Substitutions in a nanobody against BBR47_25280

An arginine stands out on one helix of the binding site on BBR47_25280, a nucleotide-binding protein from Brevibacillus brevis. Around it lie further helices, strands and loops that mix charged, polar and greasy side chains. The binder is a nanobody with three binding loops, CDR1 to CDR3.

Target sequence, possibly one domain of the protein: MSKESSFDIVSKVELAEVNNAIQTALKEIENRFDFKGSKSSISLEKEELVLVSDDDFKLSQVKDILLGKLVKRDVPIKNLDYGKIEPAAGGTVRQRAKLVQGIDKDNAKKINSIIKDTGLKVKTQIQDDQIRVTGKSKDELQQIINAIRKADLPLEVQFINYR

Starting nanobody: QVQLQESGGGLVQPGGSLRLSCTASESILILSSMGWYRQISGKERELVARIRISSDIADYSDSVKGRFTITRDNTKNTVYLQMNSLKRGDTAVYYCNAREYTESGTEDIWGQGTQVTVSS

This is the structural model for those sequences.
């Protein structure tokens, strides 16, 4: 019986928090004079953000407002995978962003490589869309967490079940 | 669950300074953010300052910008609030807050609060 320590690496986007950020962003847009008469909107279709506005410039303003609200709610904005801006109905423009959920195979390989590069002897187990890391001490696990946080991953990860 | 312990509150004259500390029972590197809220008597609890652990980006309420500074020391699992140029309106109970990711979502963790009184 060992006194092993462990944690899980996950990457989750809470849809309820995204919806709350959207509502707050839309309220700001509604109240700003520079958006009066604008055809600006933000919606969430399943796990995809849909941004619509009058033109590319106004769309960028909508996006900045939304991103601010997402950050305030600790929504990982790195997990937004933006598509191209496209023409839309009524002379507007639209941009979609997918909400990346979980850790795919490519990102799991990158995370495992970061862990391996620490030189610390820990066990990693890929479990569906998350990674369990097990080691002999919390000091080792803290060093691994620090290495992961310093890495430039294309998504944001969270650490849960730390024991 | 991570537990939070505040210290550093007290009585200070207007224009004075205080430094609040909040120590977490586990590594703060597992948290999404840490920060300080305050409750002025008769008002709702409001954000004072918050630092995001992943990015080191800090947010401040407008009322404290330029006067308060939030910092962290990862090796001590501690977050500090340096409070300068204190005003009578800063009198409040100051609560440490942390946000932790769990399997079911994000949870707020609160300290017990520490009183700051600005009075002459």
């Amino acid at each position: 019986m060992s006194k092993e320590s462990s944690f899980d690496i996950v990457s989750k986007v809470e849809l309820a928090e995204v919806n709350n950020a959207i509502q707050t962003a839309l309220k700001e847009i509604e109240n700003r004079f520079d958006f009066k008469g604008s055809k600006s909107s933000i919606s969430l279709e399943k796990e995809e953000l849909v941004l619509v506005s009058d033109d590319d410039f106004k769309l960028s303003q909508v996006k900045d407002i939304l991103l601010g609200k997402l950050v305030k709610r600790d929504v990982p904005i790195k997990n937004l995978d933006y598509g191209k801006i496209e023409p839309a109905a009524g002379g507007t423009v639209r941009q979609r962003a997918k909400l990346v959920q979980g850790i795919d195979k490519d990102n799991a390989k990158k995370i495992n490589s970061i862990i391996k590069d620490t030189g610390l002897k820990v066990k990693t187990q890929i479990q569906d869309d998350q990674i369990r890391v097990t080691g002999k001490s919390k000091d080792e696990l803290q060093q691994i967490i620090n290495a992961i946080r310093k890495a430039d991953l294309p998504l944001e990860v969270q650490f849960i079940n730390y024991r | 669950q991570v537990q939070l312990q505040e210290s550093g509150g007290g009585l200070v004259q207007p224009g004075g300074s205080l430094r609040l500390s909040c120590t977490a029972s586990e590594s703060i590197l597992i948290l999404s953010s840490m920060g300080w809220y305050r409750q002025i008597s008769g008002k709702e609890r409001e954000l004072v300052a918050r630092i995001r652990i992943s990015s080191d980006i800090a947010d401040y309420s407008d009322s404290v910008k330029g006067r308060f500074t939030i910092t962290r020391d990862n090796t001590k699992n501690t977050v500090y609030l340096q409070m300068n140029s204190l005003k009578r309106g800063d009198t409040a109970v100051y609560y440490c807050n942390a946000r932790e990711y769990t399997e079911s979502g994000t949870e707020d963790i609160w300290g017990q609060g520490t009183q700051v009184t600005v009075s002459s």

Numbering runs sequentially along each chain rather than by an antibody scheme, which makes the target's arginine R149. Every structure and binding change here is computed, and none is measured in the lab. Each step makes substitutions in the reference, the best design so far, which is initially the starting nanobody.

1. E103W changes a CDR3 glutamate that lies against the target's N161 and hydrogen-bonds to it, close to the like charge of D8. In this variant, the binder's predicted hold on the target is weaker, so the reference stays. The tryptophan's backbone bonds to the target's K12, and the binder's R50 gains a salt bridge to D74. Losing N161 probably costs more than these gains and the relief of repulsion repay.

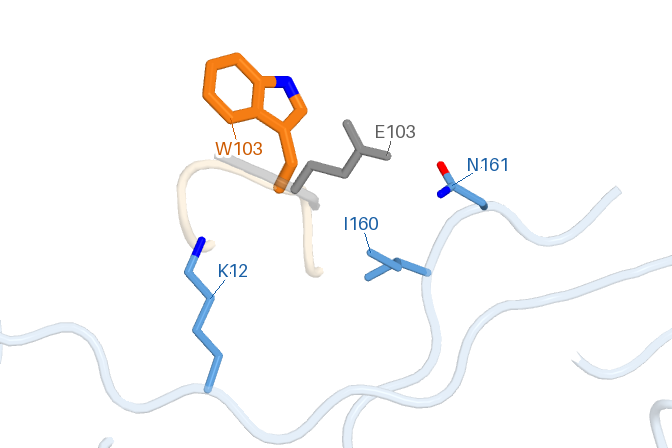
E103W beside the target's K12, I160 and N161, with the old side chain gray, the new one orange and target residues blue. Each close-up shows one of several predicted models, with close polar atoms joined by dashes; only those that persist from model to model count as bonds in the text.

2. S32Y and R99G come together. S32 in CDR1 grazes the target's D74, while R99 in CDR3 forms a salt bridge with it. The pair is a probable severe impairment of binding and is dropped. No reliable bound arrangement emerges. Crowding by tyrosine or loss of the salt bridge could each be responsible.

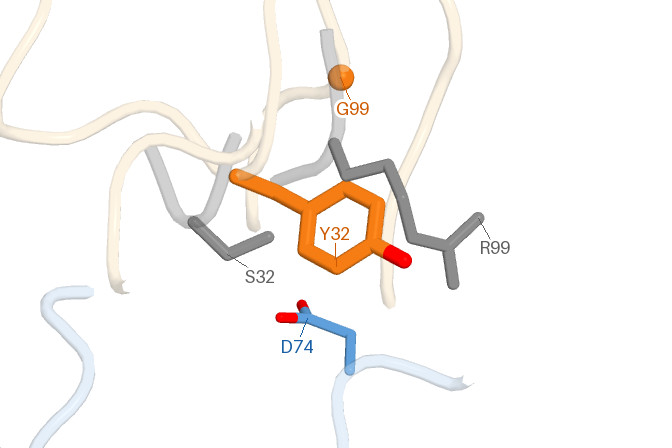
S32Y and R99G with the target's D74.

3. R50E and I53V both fall in CDR2, where R50 hydrogen-bonds to the backbone of the target's K72 and I53 only brushes R149. Predicted binding goes down sharply, and neither is kept. The variant finds no convincing placement. Glutamate cannot donate arginine's hydrogen bond and brings negative charge near the target's D74, a plausible cause, though I53V may contribute.

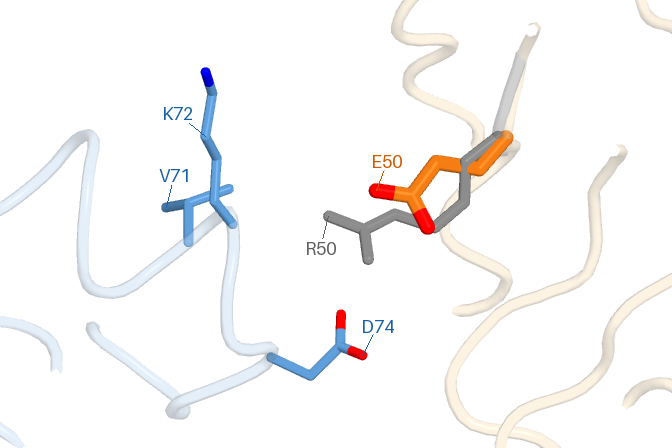
R50E, laid onto the earlier design's pose, with the target's V71, K72 and D74.

4. Here S27R and S32E are examined, both in CDR1. S27 rests against the target's Q142, and S32 lies at the edge of D74. Modelled binding is greatly diminished, and the reference stands. With no dependable complex to inspect, like charges are only a suspicion: the arginine would sit near the target's K138 and the glutamate near D74.

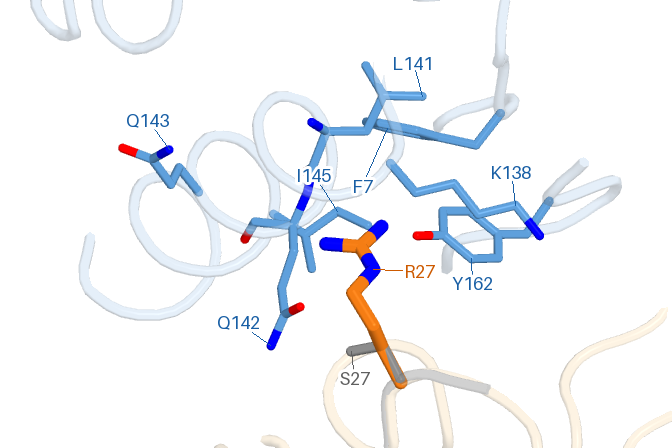
S27R, laid onto the earlier design's pose, among target residues including K138, Q142, I145 and Y162.

5. S32T adds a methyl group to the serine that skims the target's D74. Set against the reference, its predicted binding is about equivalent, and it is not adopted. Threonine sits more closely against D74, and the binder's S33 gains a hydrogen bond there. Meanwhile the binder's R52 leaves the target's V71 for more contact with D74, so gains and losses may cancel.

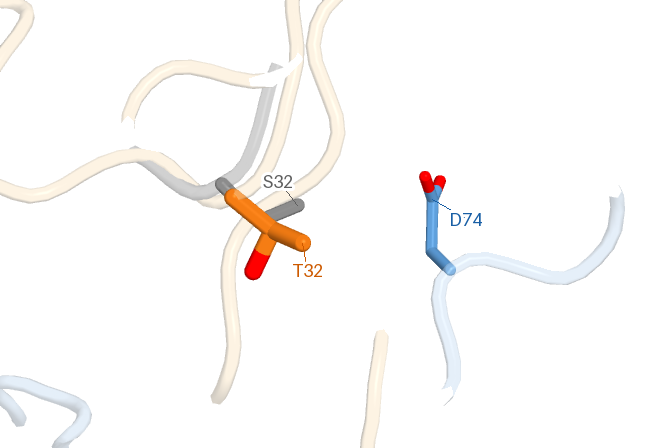
S32T next to the target's D74.

6. S54G removes a CDR2 side chain in faint contact with the target's R149 and E156. The computed call on binding is essentially unchanged, so serine stays. Glycine still grazes R149, which suggests that the serine contributes little in this design.

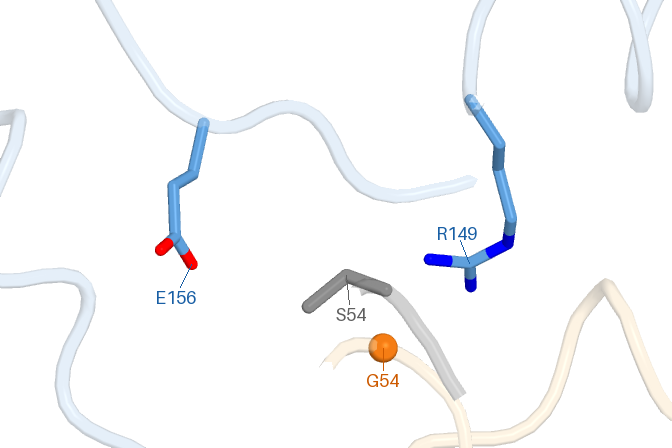
S54G with the target's R149 and E156.

7. Y101I replaces a CDR3 tyrosine that leans on Q158 in a target strand. In this variant, the modelled hold is weaker, and tyrosine is retained. Isoleucine touches both Q158 and I160. The binder's S33 gains a hydrogen bond to D74, and its R52 trades packing against V71 for a salt bridge with E156. These contacts do not explain the loss, though a short, wholly greasy side chain may suit the polar surroundings poorly.

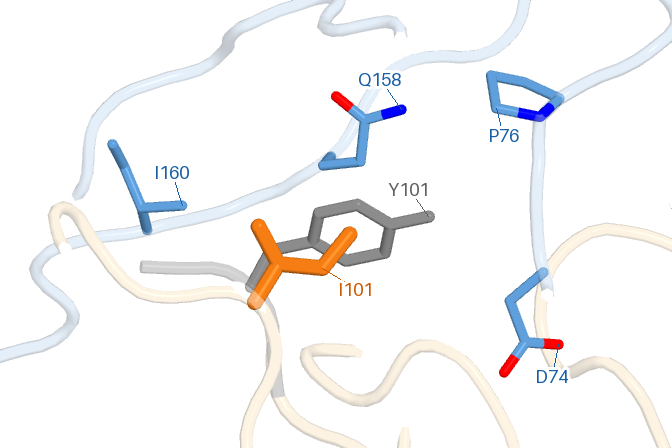
Y101I with the target's D74, P76, Q158 and I160.

8. L31W enlarges a CDR1 leucine whose backbone hydrogen-bonds to the target's R149. For predicted binding this is a major impairment, and it is discarded. No trustworthy complex results. Since the original bond comes from the backbone, the large ring may act indirectly, by distorting the loop that presents it.

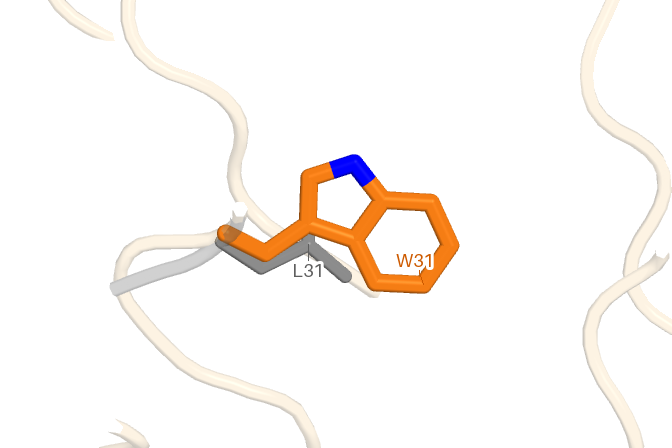
L31W, with no target residue close enough to be drawn.

9. L29I is paired with E103M. L29 in CDR1 lies against the target's N146 and bonds through its backbone to R149, while E103 bonds to N161. Computed binding goes down, leaving the reference in place. Isoleucine keeps the backbone bond but moves from N146 to I145, and methionine touches I160 instead of N161. Either change could be at fault, and the second echoes the loss of N161 in step 1.

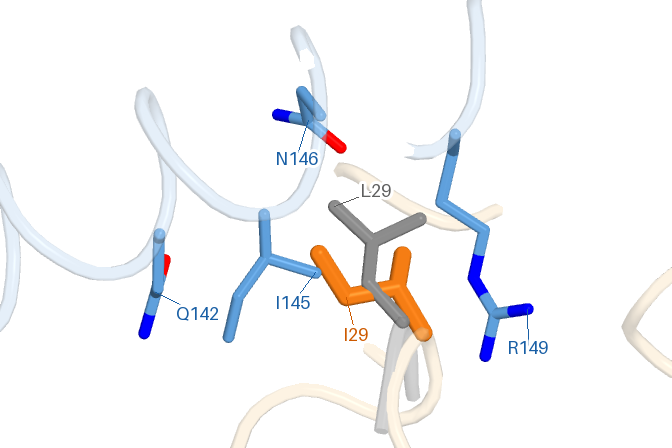
L29I with the target's Q142, I145, N146 and R149.

10. Here G105R is examined, at a CDR3 glycine in slight contact with the target's E14. Predicted binding is little affected, and glycine is kept. The arginine also only grazes E14 and forms no salt bridge. An opposite charge nearby apparently helps little unless the two groups actually meet.

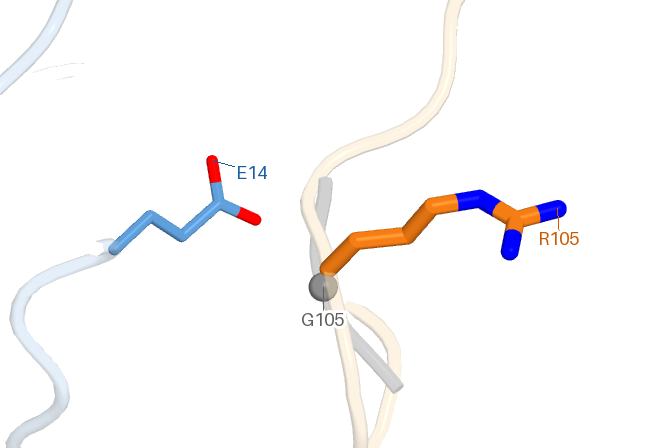
G105R near the target's E14.

11. S27Y puts an aromatic ring in place of the CDR1 serine that touches the target's Q142. Compared with the reference, it is predicted to bind better, and it becomes the new reference. Tyrosine keeps the Q142 contact and also reaches I145. The ring probably covers a greasy patch of this helix that serine is too small to reach.

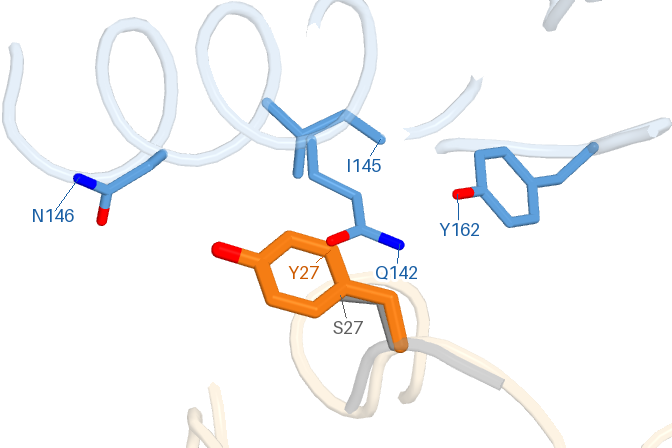
S27Y with the target's Q142, I145, N146 and Y162.

12. L29V shortens the leucine that meets the target's N146 and R149. The computed binding call is greatly weakened, so leucine remains. Valine keeps the backbone bond to R149 but, like isoleucine in step 9, shifts from N146 to I145. The binder's Y27 in turn leaves I145 for K138, D139 and Y162. Valine and isoleucine both branch close to the backbone, a shape that seems to fit here less well than leucine's.

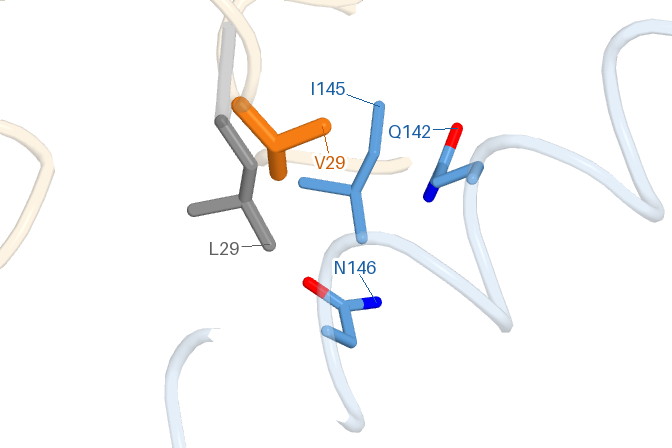
L29V with the target's Q142, I145 and N146.

13. L31W is combined with Y101N. In this reference, L31 makes only light contact with the target's R149, and Y101 rests on Q158. In the double variant, the predicted hold is far weaker, and both substitutions are dropped. No credible placement is found. L31W does as much alone in step 8, so little can be learned about the asparagine.

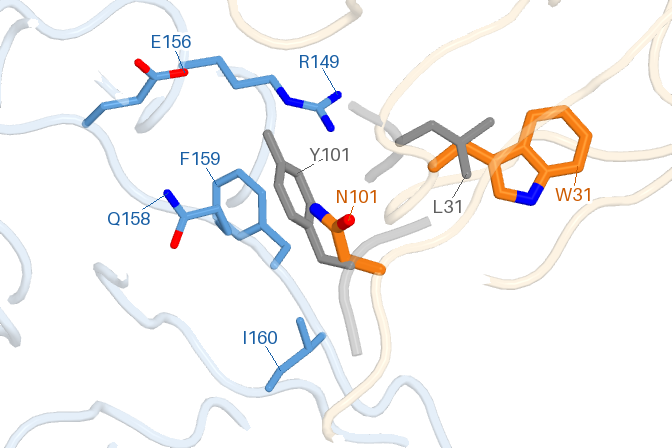
Y101N and L31W, with target residues including R149, Q158 and I160.

14. I30W comes with R50E. I30 in CDR1 nestles against the target's F159 and Y162, and R50 bonds to the backbone of K72. Together they are a probable severe impairment of binding, and the reference holds. The complex is too uncertain to read. Tryptophan may overfill the space beside the aromatic rings. R50E also features in the large loss of step 3, but neither step isolates it.

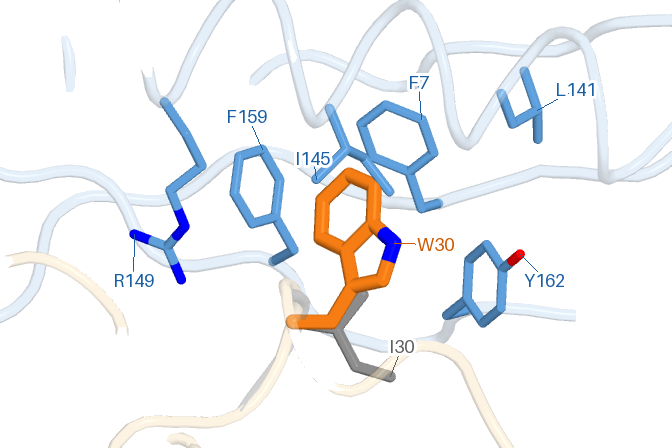
I30W, laid onto the earlier design's pose, among target residues including I145, F159 and Y162.

15. R52V and Y101K alter CDR2 and CDR3. R52 touches the target's V71, hydrogen-bonds to its backbone and forms a salt bridge with D74, while Y101 lies on Q158. Predicted binding goes up, and both enter the reference. Valine sits against K72 and D74, and lysine keeps Q158 while adding a salt bridge to E14. The binder's I57 now meets V71, and its D59 pairs with K72. The smaller valine may let CDR2 settle closer while lysine anchors CDR3, but the credit cannot be divided.

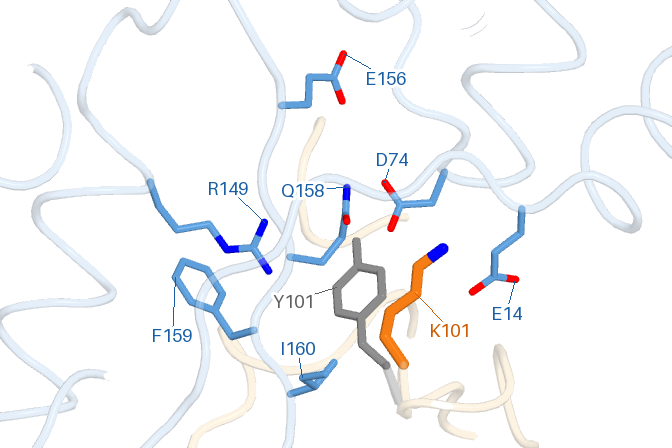
Y101K with target residues including E14, D74, Q158 and I160.

16. Here Y27Q and K101R are examined. Y27 covers the target's Q142 and I145, and K101 engages E14 and Q158. Modelled binding is diminished, so tyrosine and lysine stay. Glutamine keeps Q142 and bonds to Y162 but loses I145. Arginine retains lysine's partners and adds bonds to D74. The lost cover on I145 would fit step 11, although the arginine may share the blame.

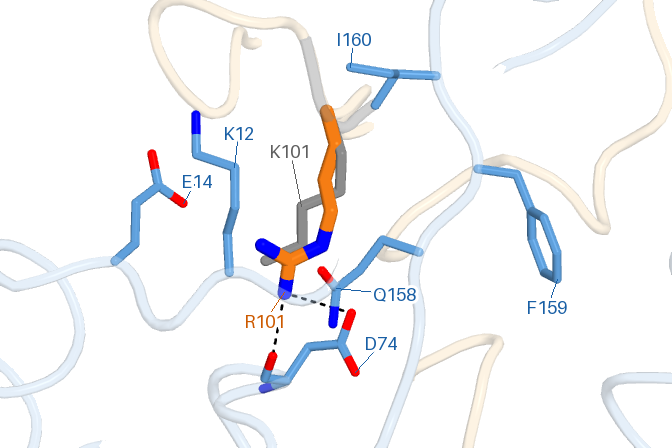
K101R with target residues including E14, D74 and Q158.

17. S54Q is paired with T106S. In this reference, S54 in CDR2 hydrogen-bonds to the target's D74, and T106 in CDR3 bonds to E14 through backbone and side chain. Against the reference, the pair is computed to bind better, and both are carried forward. The longer glutamine bonds to the backbone and side chain of R149, while serine preserves the bonds to E14. The new grip on R149 is the likelier cause, though neither substitution is tested alone.

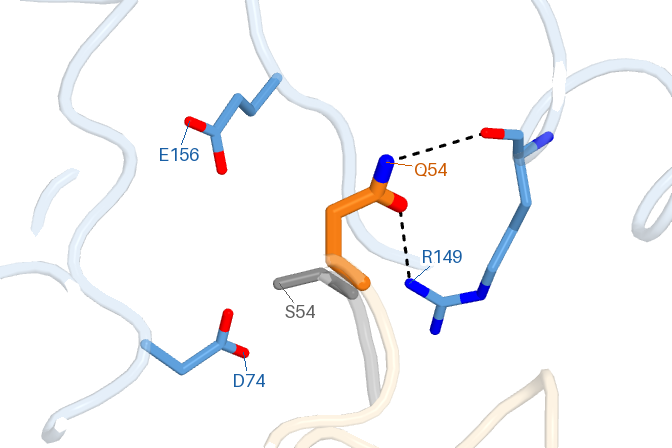
S54Q with the target's D74, R149 and E156.

18. I53F and D59N both change CDR2, where I53 now lies against the target's R149 and D59 forms a salt bridge with K72. The predicted binding call is much weakened, and neither is kept. Phenylalanine only brushes R149, and asparagine has no lasting partner. The binder's V52 also loses K72 and D74, and its Q54 loses the bond to R149's backbone. Added bulk, lost charge or both probably unseat the loop.

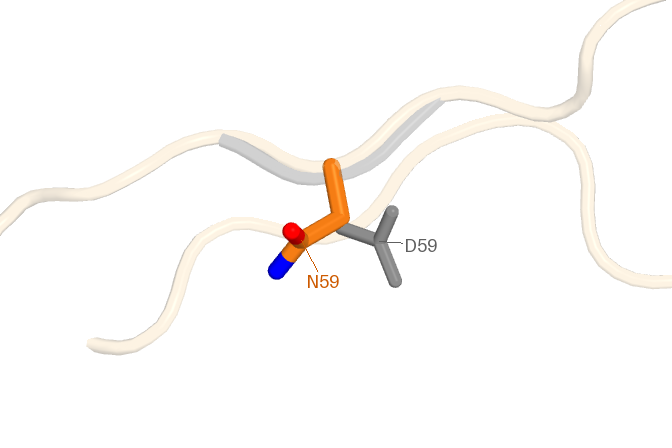
D59N, with the old binder laid onto the new pose and no target residue close enough to be drawn.

The best design is the reference from step 17, carrying S27Y, R52V, S54Q, Y101K and T106S. It is predicted to bind far better than the start, and its modelled interface is confident.

Final nanobody: QVQLQESGGGLVQPGGSLRLSCTASEYILILSSMGWYRQISGKERELVARIVIQSDIADYSDSVKGRFTITRDNTKNTVYLQMNSLKRGDTAVYYCNAREKTESGSEDIWGQGTQVTVSS

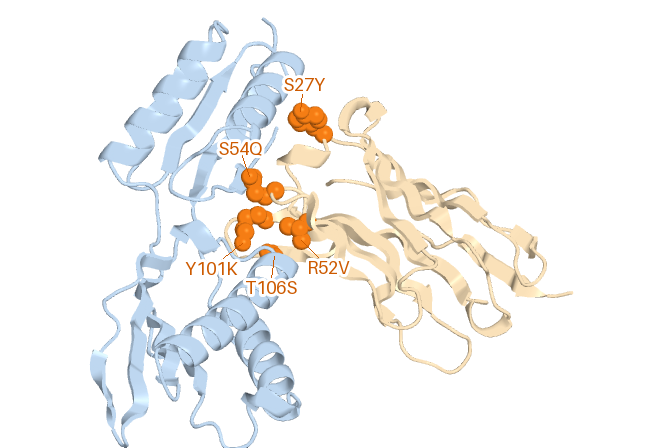
The whole final complex, with the target pale blue, the binder pale orange and side chains that differ from the start as orange spheres.

The predictions favor a binder that surrounds the target's R149, with backbone hydrogen bonds from L29 and L31, packing from I53 and a long polar side chain such as glutamine at 54. Nearby, they favor an aromatic ring at binder position 27 over the target's Q142 and I145, leucine at 29 against N146, and isoleucine at 30 against Y162.

Elsewhere they favor matched charges, with the binder's E26, D59, R99 and K101 meeting the target's K138, K72, E17 and E14 respectively. The best design also has a compact valine at 52 against K72 and D74, small hydroxyl side chains at 32 and 106 for D74 and E14, and a hydrogen-bonding glutamate at 103 for N161.

On the binder, they argue against tryptophan at 31 or 103, valine at 29 and isoleucine at 101. Less certainly, because these come only in pairs, they disfavor bulk at 30, 32 or 53, glutamate at 32 or 50, and loss of charge at 59 or 99. Extra contacts alone are a poor guide, since several variants gain some and are still predicted to bind less well.